Scientist: How can a helical minibinder grip a surface of loops and strands, where hydrophobic side chains lie among polar groups that need new partners once water is displaced? The target is bacteriophage lambda head decoration protein D, from Streptomycetaceae.

Target sequence: MTIQPISSSASYTADRSWLASLHGTDSIETITLDMSKFSAGTHYQVSTDTTQPYSRVLSGVPVGKITASGLYGPFNPAATDGTQNLAGLVFAESLFAPGQPRVPAALLWHGVVKAARVPGGIDTTKVTASVTGPQIRFI

Starting binder: HHEDDLERALDRAELRQQILAQLSIQGARGDRGRAREFARQYRRELRRMGRRFEREFRRRFRELFQ

Colleague: It has to match shape and hydrogen bonding at once. The starting binder has three helices and makes most of its contacts through the first. All the structures and binding outcomes we discuss are computed, not measured. Each step is compared with the parent, the best design so far.

Scientist: Can you tell me whether R29→E, in the binder's first helix, damages the interface?

Colleague: No, it is predicted to benefit binding greatly. The arginine only grazes target M1, whereas glutamate accepts a hydrogen bond from target Y54. A carboxylate suits the tyrosine hydroxyl, which may explain the gain. E29 is carried forward.

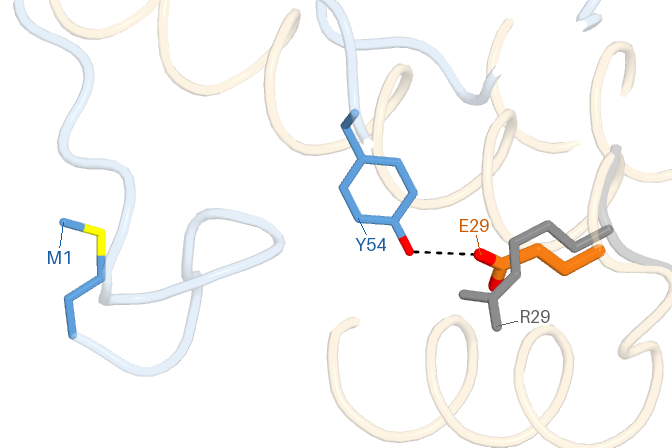
R29→E near target M1 and Y54, with the old side chain gray, the new one orange and target residues blue. Dashes in these pictures mark polar contacts in a single prediction; the discussion ignores those that don't recur across predictions.

Scientist: Would a variant with L10→M in the first helix and R60→Y in the third outcompete the parent?

Colleague: No, it is predicted to lose badly. Methionine keeps leucine's partners, but tyrosine trades hydrogen bonds with target T32 and the I31 backbone for packing against P104. Binder D11 also loses its salt bridge to target R16. Those polar losses may matter, though neither edit can be blamed alone. The parent stays.

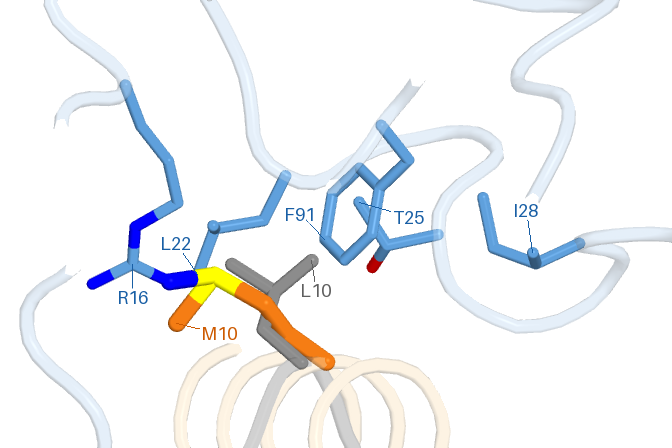
L10→M among target R16, L22, T25 and F91.

Scientist: Is L10→A alone likely to gain or lose affinity?

Colleague: It is expected to gain, and is kept. Leucine touches target R16, L22, T25 and F91, while alanine retains only T25. However, binder L6 now reaches target H23, and binder A9 meets target D26. Perhaps the smaller side chain lets the helix settle against that loop.

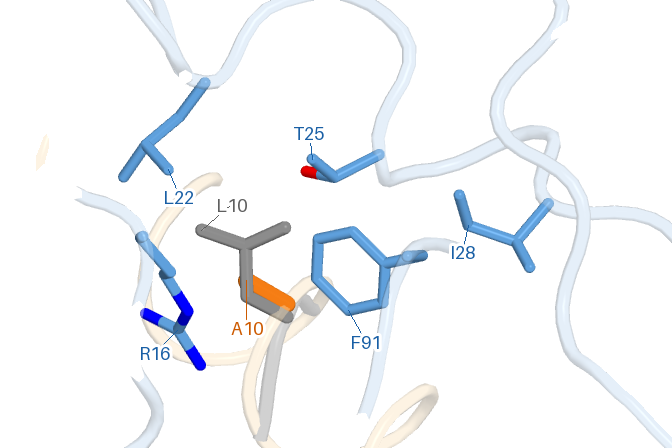
L10→A among target R16, L22, T25 and F91.

Scientist: Do E29→N, M49→L and R60→F together damage the interface?

Colleague: Yes, predicted binding suffers, so they are dropped. Asparagine gives up the hydrogen bond to target Y54. Phenylalanine lies against target T30, T32 and P104 but cannot replace arginine's hydrogen bond to T32. Binder position 49, in the second helix, has no lasting contact either way. The lost bonds are plausible causes.

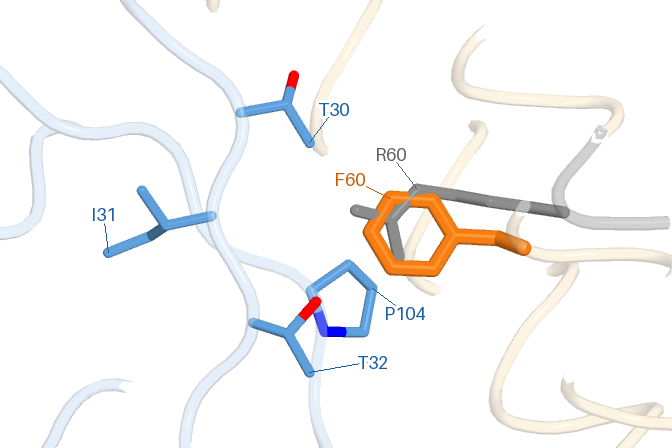
R60→F beside target T30, I31, T32 and P104.

Scientist: Would the variant with D11→N, E14→D and F38→L outcompete the parent?

Colleague: Yes, the predictions suggest so, and all three are kept. The salt bridge to target R16 moves along the first helix from position 11 to D14, where glutamate previously rested against target A92. N11 has no steady partner, nor does either residue at 38 in the second helix. The bridge may be better placed, but no edit is isolated.

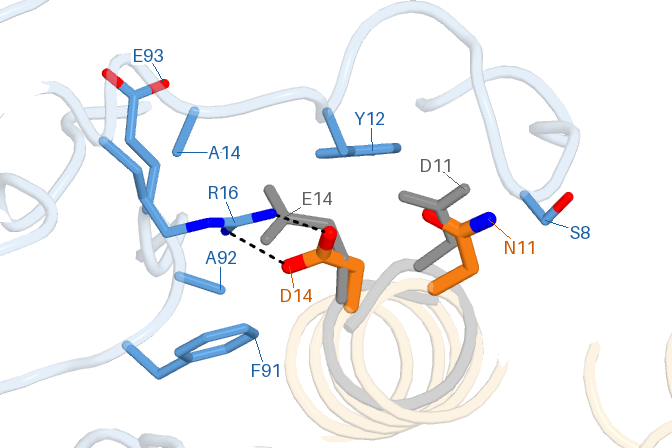
E14→D and D11→N near target Y12, R16, F91 and A92.

Scientist: Would you expect L6→F with S24→T, both in the first helix, to gain or lose affinity?

Colleague: A large loss is predicted, and the parent stands. There, L6 nestles against target L22 and H23 and makes a backbone hydrogen bond with T25, while binder S24 bonds to target Q100 and touches P104. An aromatic ring or an added methyl could crowd these sites, but the variant cannot be placed reliably, so that is conjecture.

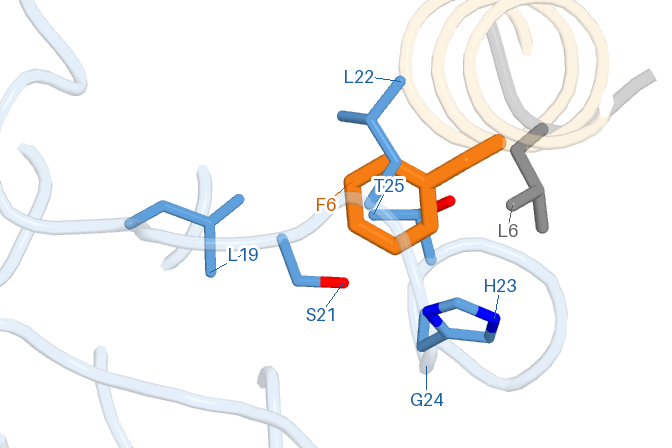
L6→F, with the variant laid onto the parent's pose, near target L22, H23 and T25.

Scientist: Does A28→Y, late in the first helix, harm the interface?

Colleague: Yes, modelled binding suffers severely, so alanine stays. It touches only target Q100, whereas tyrosine spreads over A97, G99, Q100 and P101 and bonds to the G99 backbone. The added contacts do not explain the loss, though the loop may accommodate a ring only at a cost.

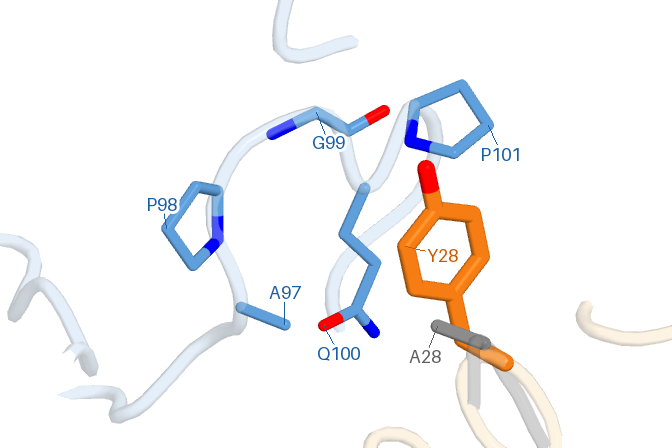
A28→Y beside target residues A97 to P101.

Scientist: Would A21→Q, in the same helix, outcompete the parent?

Colleague: No, it is predicted to fall far behind and is discarded. Alanine just brushes target L95 and P104. Glutamine presses against L95 and bonds to its backbone, but the binder shifts and its R60 loses the bond to target T32. The longer side chain may push the helix out of place.

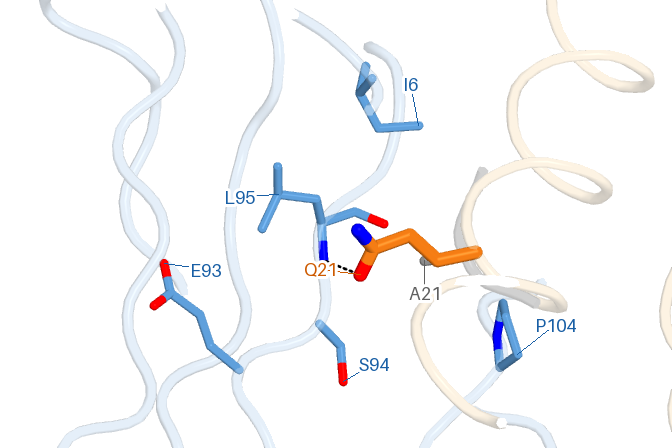
A21→Q near target S94, L95 and P104.

Scientist: How would you assess the affinity of A21→T?

Colleague: It is expected to drop sharply, so A21 remains. Threonine also makes firmer contact with target L95, and binder R60 again loses its bond to target T32, although binder E63 gains one. Both steps suggest there is little room at position 21.

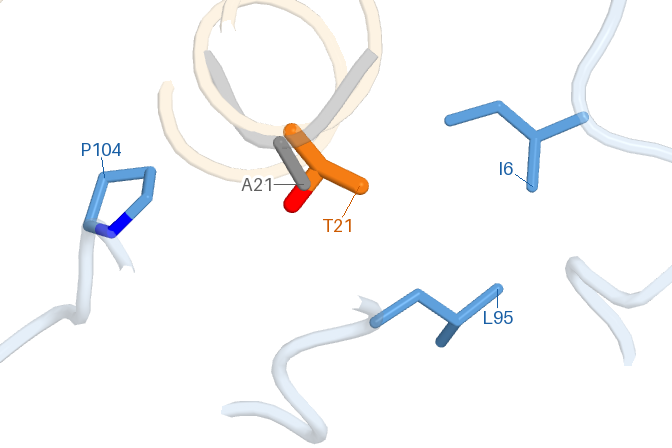
A21→T near target I6, L95 and P104.

Scientist: Do Q17→N and Q22→E, midway along the first helix, damage the interface?

Colleague: No, predicted binding benefits, and both are carried forward. Q17 bonds to the backbone of target P104 and A106. The shorter asparagine keeps the A106 bond and exchanges the other for bonds to S94 and the E93 backbone. Meanwhile, binder position 22 loses contact with target I3. A better-seated amide is the likelier explanation, though the edits come together.

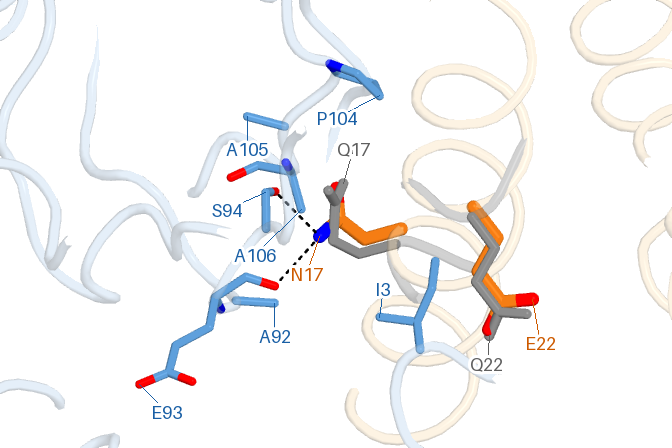
Q17→N and Q22→E with target I3, E93, S94, P104 and A106.

Scientist: Would a variant carrying N17→Q, I25→W and R60→H beat this parent?

Colleague: No, it is computed to lose heavily and is set aside. No dependable pose emerges to show why. The edits alter N17's bonding network, R60's link to target T32, and I25's fit against target Y54, L95 and F96. Tryptophan may be too large for that hydrophobic patch, but any of the three could contribute.

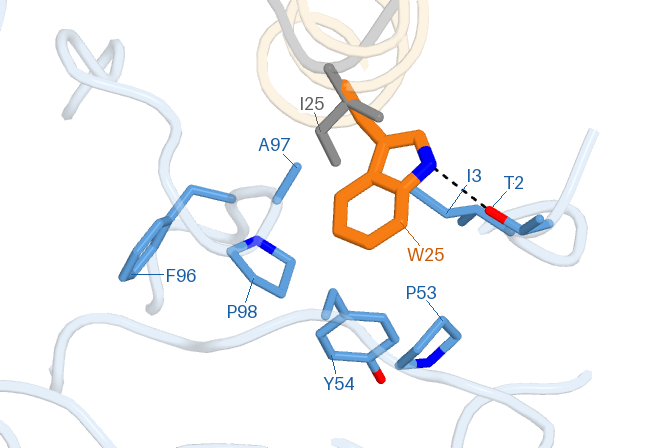
I25→W near target I3, Y54 and F96.

Scientist: Is A28→Y likely to gain or lose affinity on the current parent?

Colleague: Again a large loss is predicted, and it is rejected. Tyrosine extends beyond alanine's contact with target Q100 to the same loop residues, with the same G99 backbone bond. Seeing this in two backgrounds strengthens the inference that the ring fits poorly.

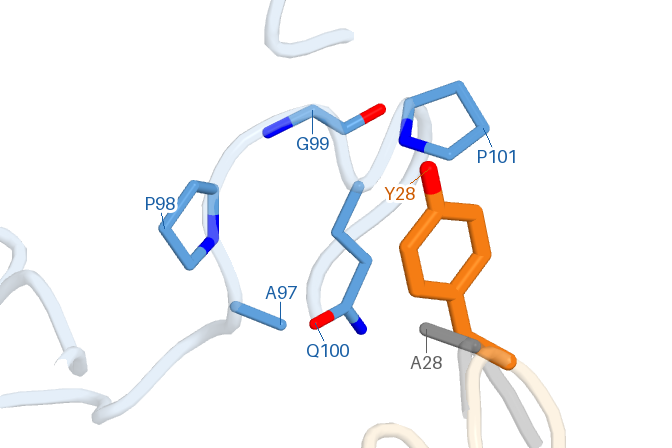
A28→Y with target A97, G99, Q100 and P101.

Scientist: Can you tell whether R8→T, early in the first helix, hurts binding?

Colleague: Yes, predicted binding suffers greatly, so R8 stays. Neither residue makes steady contact with the target, so contacts offer no explanation. Threonine's branched side chain is less favorable in helices, and the edit removes a charge, but either cause is speculative.

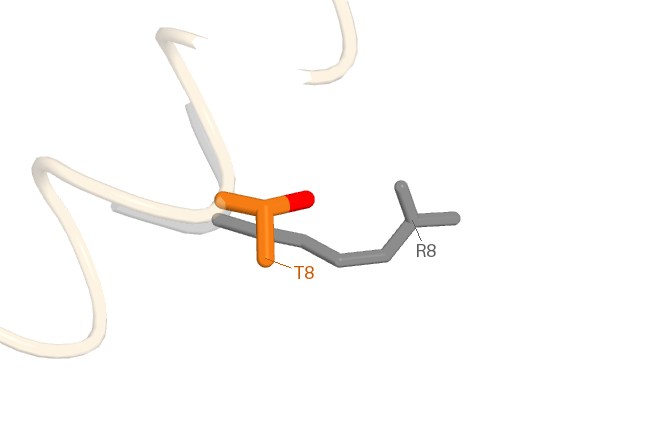
R8→T, with no target residue close enough to draw.

Scientist: Would A10→M, E22→M and A28→E together outcompete the parent?

Colleague: No, they are expected to lose by a wide margin, and none is kept. In the parent, A10 touches target T25, A28 touches target Q100, and E22 has no steady partner. Enlarging both alanines could obstruct the helix, but the variant's placement is too uncertain to tell.

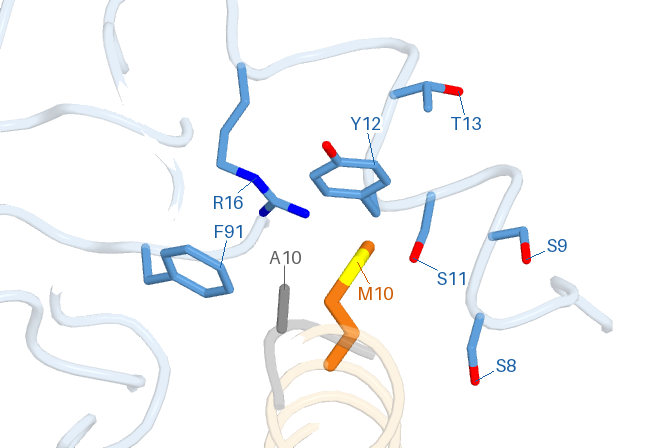
A10→M, with the variant laid onto the parent's pose, near target Y12, R16 and F91.

Scientist: Assess whether A10→V, N11→Q and R60→Q would gain or lose affinity.

Colleague: They are predicted to lose a great deal, leaving the parent unchanged. Valine adds target F91 to its T25 contact, Q11 stays unengaged, and Q60 keeps the bond to target T32 while adding contacts with T30 and I31. Elsewhere, binder L6 loses its backbone bond to target T25, binder E7 leaves target L22, and binder N17 leaves target A92. Valine may lift the helix, though its effect is not isolated.

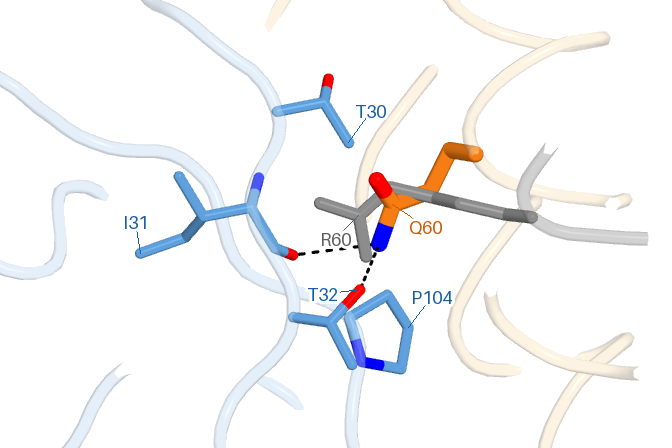
R60→Q, with the old binder laid onto the new pose, beside target T30, I31, T32 and P104.

Scientist: Does N17→A damage the interface?

Colleague: Yes, modelled binding weakens greatly, so asparagine is retained. Alanine only skims target A92 and A106, and the hydrogen bonds to E93, S94 and A106 disappear. This single edit supports the idea that the amide anchors the helix.

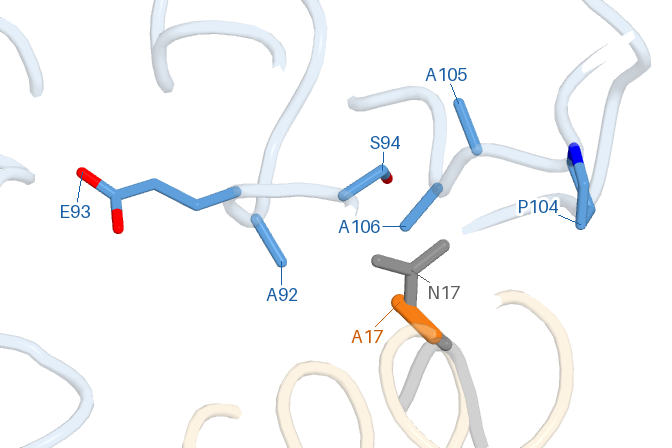
N17→A near target A92, E93, S94 and A106.

Scientist: Would R16→L, in the binder's first helix, outcompete the parent?

Colleague: No, it is predicted to do far worse and is dropped. Arginine grazes target I28, and leucine grazes T30. Yet the pose moves, and binder L6 and E7 lose contacts with the target loop around H23. The arginine may help orient the binder, though its own contacts do not show how.

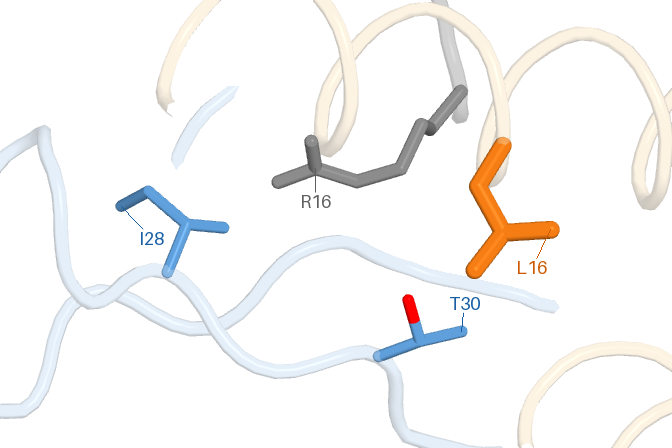
Binder R16→L near target I28 and T30.

Scientist: Which design is best overall?

Colleague: The one carrying L10→A, D11→N, E14→D, Q17→N, Q22→E, R29→E and F38→L. It is predicted to bind far better than the start, with a confidently modelled interface.

Final binder: HHEDDLERAANRADLRNQILAELSIQGAEGDRGRARELARQYRRELRRMGRRFEREFRRRFRELFQ

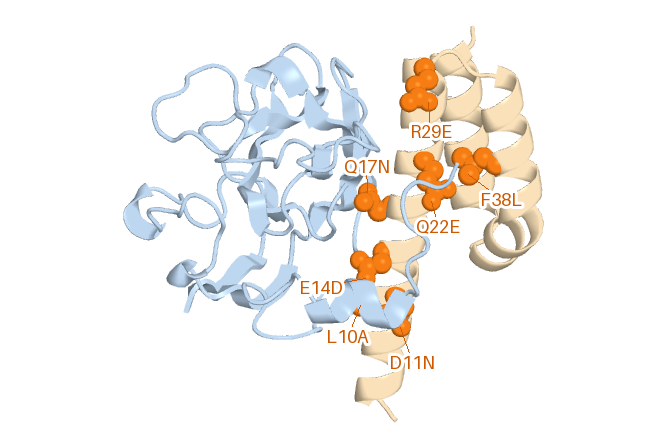
The final complex, with the target pale blue, the binder pale orange and side chains that differ from the start as orange spheres.

Scientist: So what does this target want from a binder?

Colleague: The predictions favor a close-lying helix with well-placed polar groups: a short amide at binder position 17 for target E93, S94 and A106, and carboxylates at 29 for target Y54 and, less certainly, at 14 for target R16. The favored design also keeps aliphatic L6 against target L22 and H23, and I25 against target Y54, L95 and F96. Its S24 and R60 bond to target Q100 and T32, respectively. Those four binder positions are only edited alongside others, so their preferences are less clear.

The predictions also favor alanine at binder positions 10, 21 and 28, and keeping the binder's arginines at 8 and 16 despite their scant contact. They argue against trading hydrogen bonds for aromatic packing, or enlarging those alanines merely to touch more of the target.